Designing a minibinder against a TF-B3 domain

A tryptophan, with its broad aromatic ring, sits on a strand of the target, a TF-B3 domain-containing protein, amid a mix of hydrophobic and polar residues.

Target sequence: MKKTDIGIKKLLTKSDLGNLSRLLLPKKSIEDLVLPVLSGTKITIWDVDTQSMHYLVFKFWVSSRSYVFIDNWTKEFVNRRSLQINDEIGFHWNSYKNQFDFSVLARASSARDQTP

The binder has 79 residues and three helices, and begins without a reliable pose on the target.

Starting sequence: SEEMRREVEAFLRNLRKDPDYAFAAGIVMQALNNYEANGGRAPGVEGPRERRRHRARMKLLKRMLKEDMAEQARLAAAQ

All structures and binding outcomes here are computer predictions, not measurements. Each mutant is made from, and compared with, the best binder so far, called the template.

What happens on changing phenylalanine 11 to tyrosine in helix 1 and isoleucine 27 to tyrosine in helix 2?

Prediction: The pair is expected to destabilize the complex. Both mutations add a hydroxyl, and the second adds bulk, but there is no dependable pose to explain the loss.

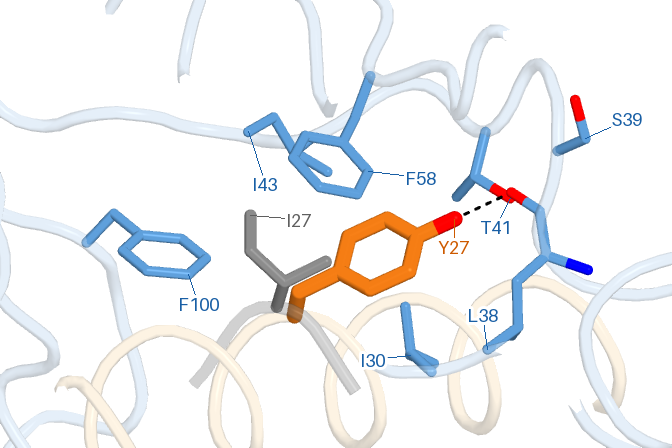
Isoleucine 27 to tyrosine, with the old side chain gray, the new one orange, and target residues including Leu38, Ile43 and Phe58 blue. The close-ups each come from a single predicted structure, whose polar contacts are dashed; the text follows the consensus of the predictions, so the two can differ.

How about methionine 58 to lysine and alanine 77 to asparagine, both in helix 3?

Prediction: The modelled complex is destabilized. Both positions become more polar, though the binder's placement stays too uncertain to say why that matters.

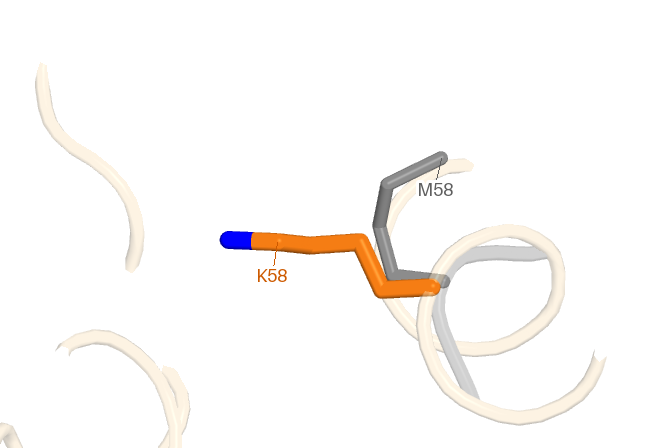
Methionine 58 to lysine, with the old binder laid onto the new pose and no target residue close enough to draw.

What does arginine 55 to lysine do in helix 3?

Prediction: Computed stability is about the same, and the template stays. The positive charge is preserved, and the lysine makes no lasting contact with the target.

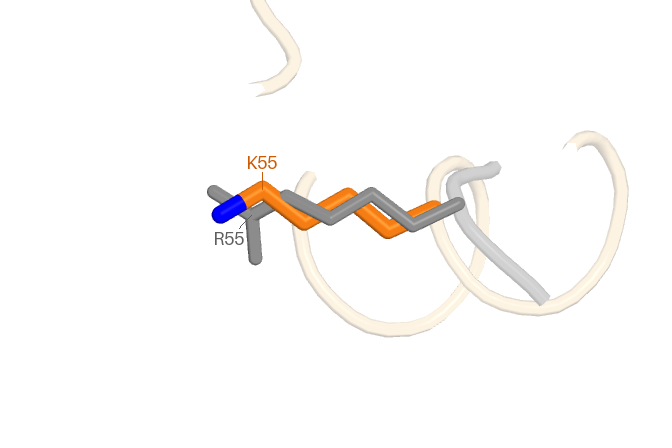
Arginine 55 to lysine, with no target residue within drawing range.

What follows from glutamate 7 to glutamine, isoleucine 27 to leucine and methionine 58 to glutamine, one in each helix?

Prediction: Together they are predicted to destabilize the complex. Neither template nor mutant docks convincingly, so the cause is unclear.

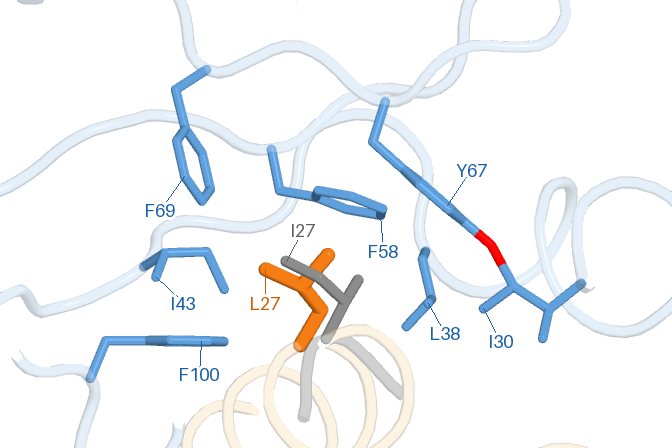
Isoleucine 27 to leucine, near target Ile43, Phe58, Phe69 and Phe100.

How does asparagine 14 to tyrosine fare in helix 1?

Prediction: A less stable complex is expected. A small amide becomes a large ring, again with no trustworthy contacts to interpret.

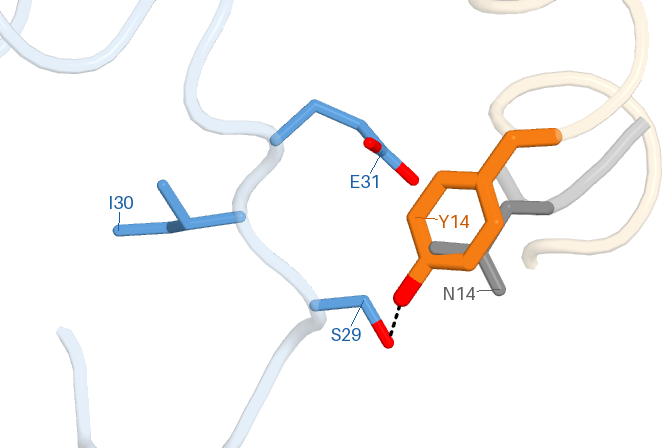
Asparagine 14 to tyrosine, beside target Ser29, Ile30 and Glu31.

What about leucine 61 to methionine in helix 3?

Prediction: This mutation is predicted to stabilize the complex, and the mutant becomes the template. A defined pose emerges, with binder Met61 resting against target loop residues Leu33 and Val34. The flexible methionine may adapt well to these greasy side chains.

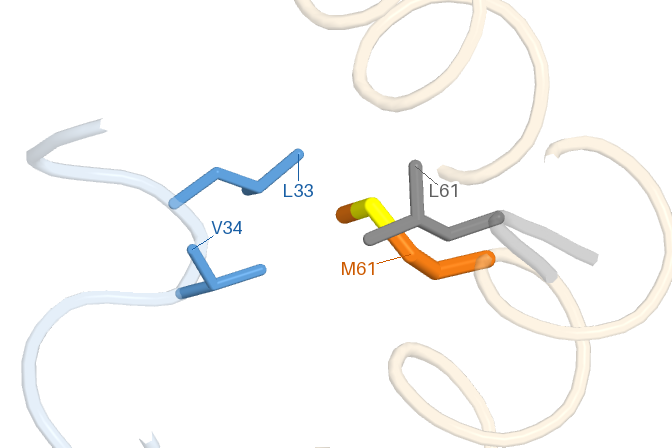
Leucine 61 to methionine, with target Leu33 and Val34.

What comes of phenylalanine 23 to isoleucine in helix 2, with alanine 42 to valine in a loop?

Prediction: They destabilize the modelled complex. In the template, Phe23 nestles among target residues including Ile8, Leu25, Phe69, Phe91 and Phe100, while binder Ala42 meets target Pro36. The mutant has no clear pose, perhaps because isoleucine cannot fill the ring's space, though the valine may contribute.

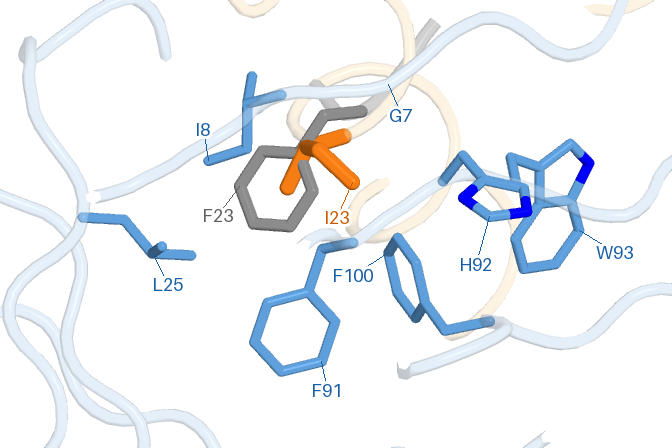
Phenylalanine 23 to isoleucine, among target Ile8, Leu25, Phe91 and Phe100.

What is the effect of glutamate 7 to aspartate in helix 1?

Prediction: It is expected to destabilize the complex. Binder Glu7 only grazes target Leu33, which hardly explains why the pose becomes uncertain. Aspartate's lower helix propensity is one possible reason.

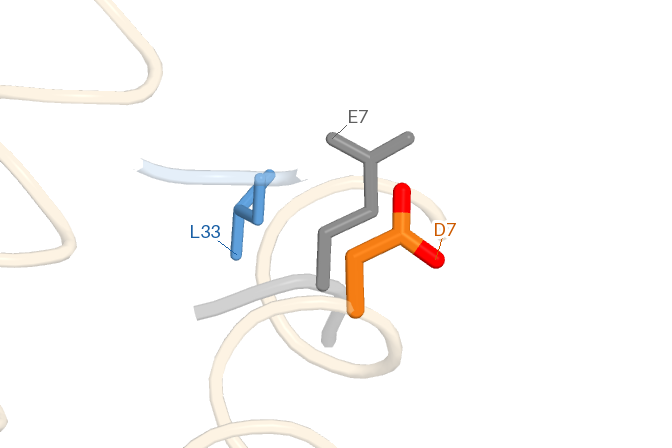
Glutamate 7 to aspartate, near target Leu33.

How do isoleucine 27 to tryptophan and, in a loop, proline 43 to serine turn out?

Prediction: The complex is predicted to be strongly destabilized. Binder Ile27 fits against target Ile43, Phe58, Phe69 and Phe100, and binder Pro43 against target Pro36, but the mutant finds no settled position. Tryptophan may overfill the hydrophobic pocket, and serine may loosen the loop.

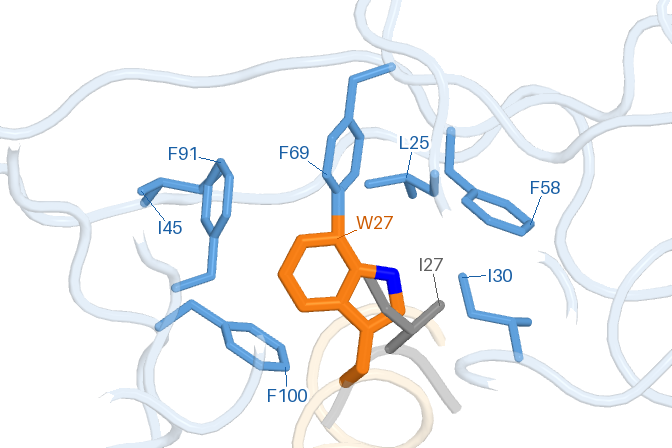
Isoleucine 27 to tryptophan, among target Phe58, Phe69, Phe91 and Phe100.

And phenylalanine 23 to methionine, with methionine 69 to leucine in helix 3?

Prediction: Computed stability drops sharply. Binder Phe23 gives up its ring in the target's aromatic cluster, binder Met69 is replaced where it meets target Trp93, and the pose becomes unreliable. Both replacements are hydrophobic, suggesting that shape matters at one or both sites.

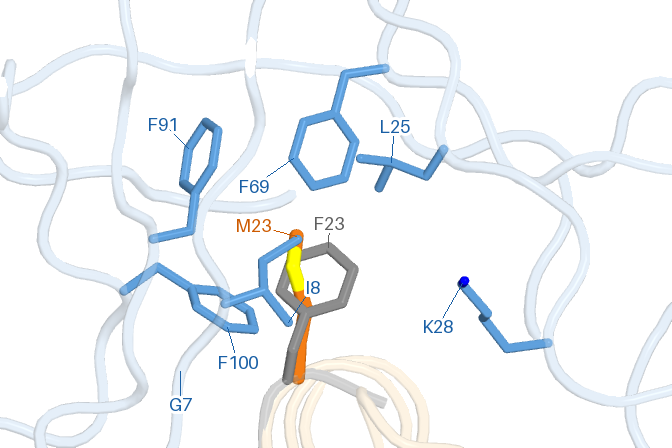
Phenylalanine 23 to methionine, with target Ile8, Leu25, Phe69 and Phe100.

What happens with arginine 5 to glutamate in helix 1 and methionine 61 to leucine?

Prediction: The pair is predicted to stabilize the complex, and both are carried forward. Binder Leu61 just brushes target Val34, where methionine lay against Leu33 and Val34. Because this restores the original leucine, the new template differs from the start only by Glu5, which therefore accounts for the gain over the start. Neither side chain at position 5 holds a target contact, so the effect may be indirect, perhaps through charge.

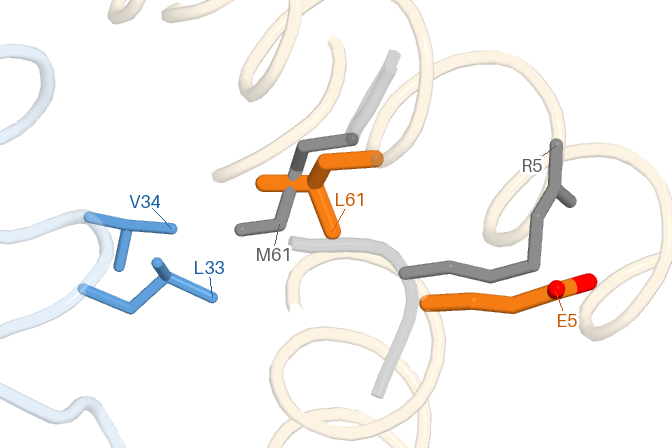
Methionine 61 to leucine and arginine 5 to glutamate, with target Leu33 and Val34.

What of asparagine 33 to serine in helix 2 and glutamine 79 to methionine at the chain's end?

Prediction: Modelled stability is essentially unchanged, so neither is kept. Binder Asn33 lightly touches target Trp93 and Asn98, whereas serine hydrogen-bonds to Asn98 without evident benefit. Binder position 79 has no steady partner either way.

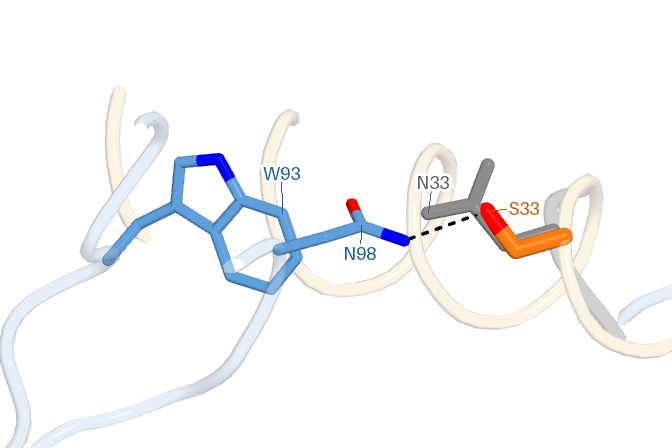
Asparagine 33 to serine, beside target Trp93 and Asn98.

How does helix 2 take glycine 26 to serine and asparagine 34 to tryptophan?

Prediction: A large destabilization is expected. Binder Gly26 skims target Trp93 and Phe100, while binder Asn34 hydrogen-bonds to target Thr41 and the backbone of Lys42. The mutant no longer docks reliably. Serine may crowd a close approach, and tryptophan probably cannot reproduce the amide's bonds.

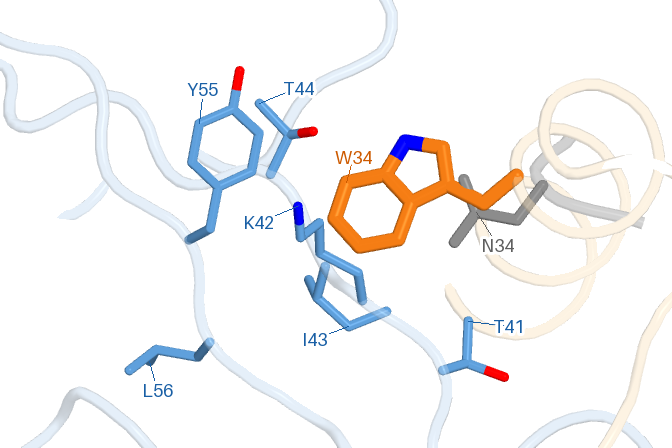
Asparagine 34 to tryptophan, near target Thr41, Lys42, Ile43 and Thr44.

What results from aspartate 18 to serine in a loop, alanine 31 to tryptophan in helix 2 and arginine 57 to lysine in helix 3?

Prediction: The trio is predicted to stabilize the complex greatly, giving a new template. Binder Asp18 had a salt bridge to target Lys28 and a hydrogen bond to the Ser29 backbone; serine bonds to target Asp32 instead. Binder Trp31 covers target Leu38 and Thr41, which alanine touched along with Val37. Binder Lys57 drops arginine's contact with target Leu33.

The pose also shifts. Binder Asn14, Leu15 and Pro19 now meet target Leu33, Val34 and Ile30, respectively, while binder Phe11, Asp20 and Phe23 leave target Leu33, Ile8 and Gly7. The tryptophan plausibly buries more hydrophobic surface, but no mutation can be credited alone.

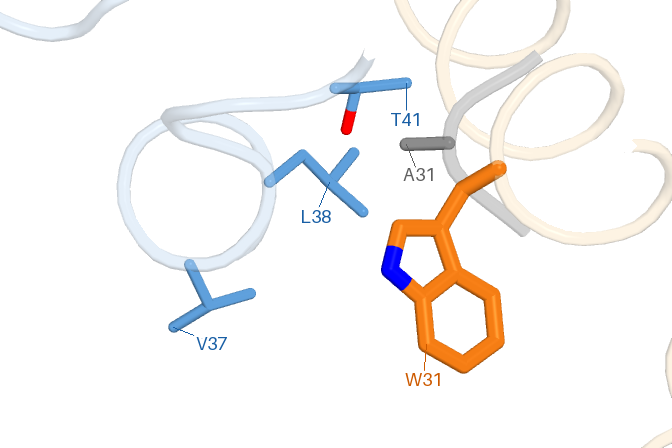
Alanine 31 to tryptophan, with target Val37, Leu38 and Thr41.

What does glutamine 30 to proline do in helix 2?

Prediction: It severely destabilizes the computed complex. Binder Gln30 lies along target Thr41 and Ile43 and hydrogen-bonds to the Thr44 backbone. With proline the pose is uncertain, probably because that bond is lost and the helix is distorted.

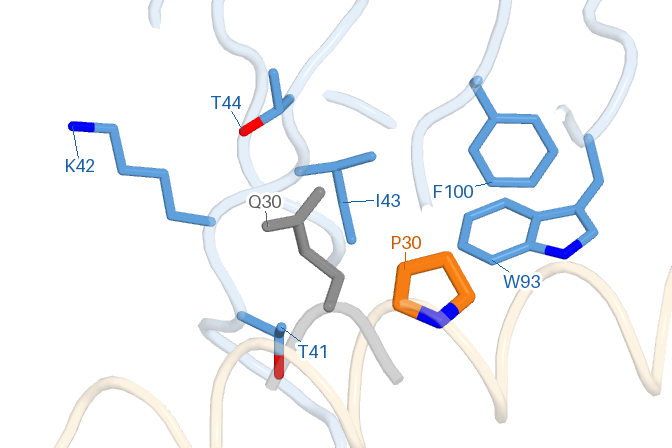
Glutamine 30 to proline, near target Thr41, Ile43 and Thr44.

How about phenylalanine 11 to valine, with alanine 22 to methionine and asparagine 34 to glutamine in helix 2?

Prediction: The complex is expected to be far less stable. Valine loses the ring's contact with target Val34, and methionine, like alanine, only grazes target Trp93. Glutamine keeps the bond to the target's Lys42 backbone and adds packing against Thr41 and Lys42. The binder shifts, gaining target Ser29 and Ile8 but losing contacts with Ile30, Asp32 and Val34. A poorer hold on that loop may be the cost.

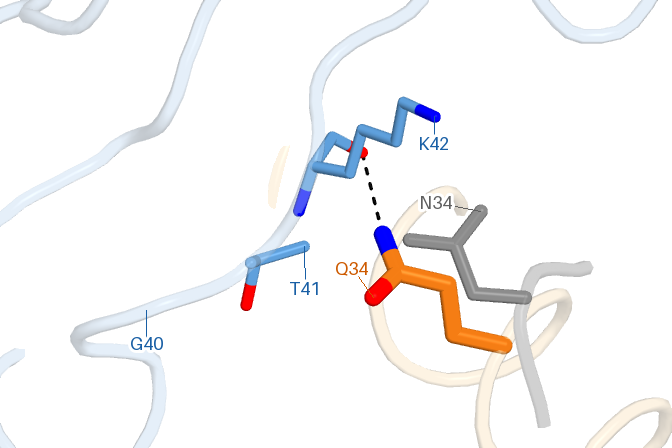
Asparagine 34 to glutamine, beside target Gly40, Thr41 and Lys42.

What follows from glutamine 30 to isoleucine and asparagine 33 to glutamate?

Prediction: These are predicted to destabilize the complex markedly. Isoleucine reaches target Ile43, Trp93 and Phe100 but cannot bond to the Thr44 backbone. Glutamate keeps a bond to target Asn98 but loses the one this template's Asn33 makes to its backbone. Binder Asn14, Leu15 and Ser18 also lose their loop partners. Amides can both donate and accept hydrogen bonds, which may suit these sites.

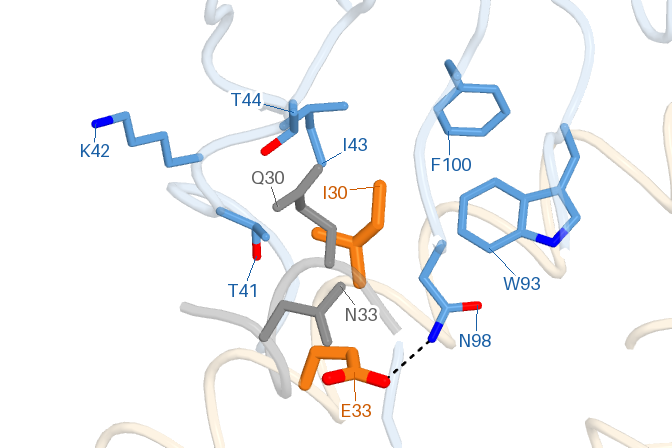
Glutamine 30 to isoleucine and asparagine 33 to glutamate, with target Ile43, Thr44, Trp93 and Asn98.

What happens with serine 18 to threonine and isoleucine 27 to serine?

Prediction: Modelled stability falls steeply. Binder Ser18 bonds to target Asp32, and binder Ile27 sits among target Leu35, Leu38, Ile43, Phe58 and Phe100; the mutant has no dependable pose. A small polar serine probably leaves that pocket unfilled, although the threonine may share the blame.

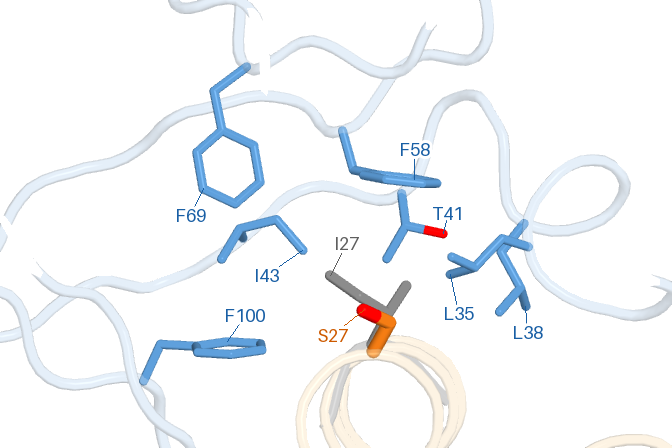
Isoleucine 27 to serine, with the mutant laid onto the template's pose among target Leu35, Leu38, Ile43, Phe58 and Phe100.

The best design overall carries arginine 5 to glutamate, aspartate 18 to serine, alanine 31 to tryptophan and arginine 57 to lysine. Its interface is modelled with confidence, and its complex is predicted to be far more stable than the starting one.

Final sequence: SEEMEREVEAFLRNLRKSPDYAFAAGIVMQWLNNYEANGGRAPGVEGPRERRRHRAKMKLLKRMLKEDMAEQARLAAAQ

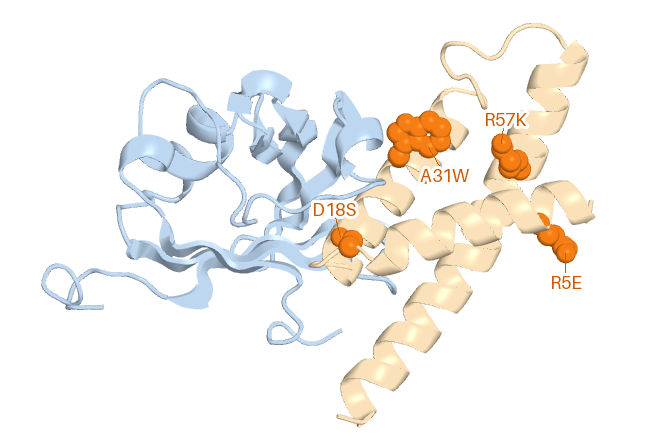
The whole final complex, with the target pale blue, the binder pale orange and side chains that differ from the start as orange spheres.

The predictions favor a binder whose second helix fills the target's hydrophobic surface: an aromatic Phe23 against target Ile8, Leu25, Phe58, Phe69 and Phe100, a medium-sized, branched Ile27 beside it, and a broad Trp31 over target Leu38 and Thr41. They also favor amides at binder Gln30, Asn33 and Asn34, which bond to the target backbone at Thr44, Asn98 and Lys42, although serine at 33 is tolerated in an earlier template.

Around this core, binder Phe11, Asn14, Leu15, Ser18 and Pro19 hold the target from Ile30 to Val34, binder Met29 and Met69 meet target Trp93, and glutamate is preferred to arginine at binder position 5. The models disfavor proline at binder position 30 and aspartate at 7. Judging from combined mutations, they also disfavor removing the rings at 11 and 23, placing very large or small polar residues at 27, and replacing the amides at 30 and 34 with hydrophobic bulk.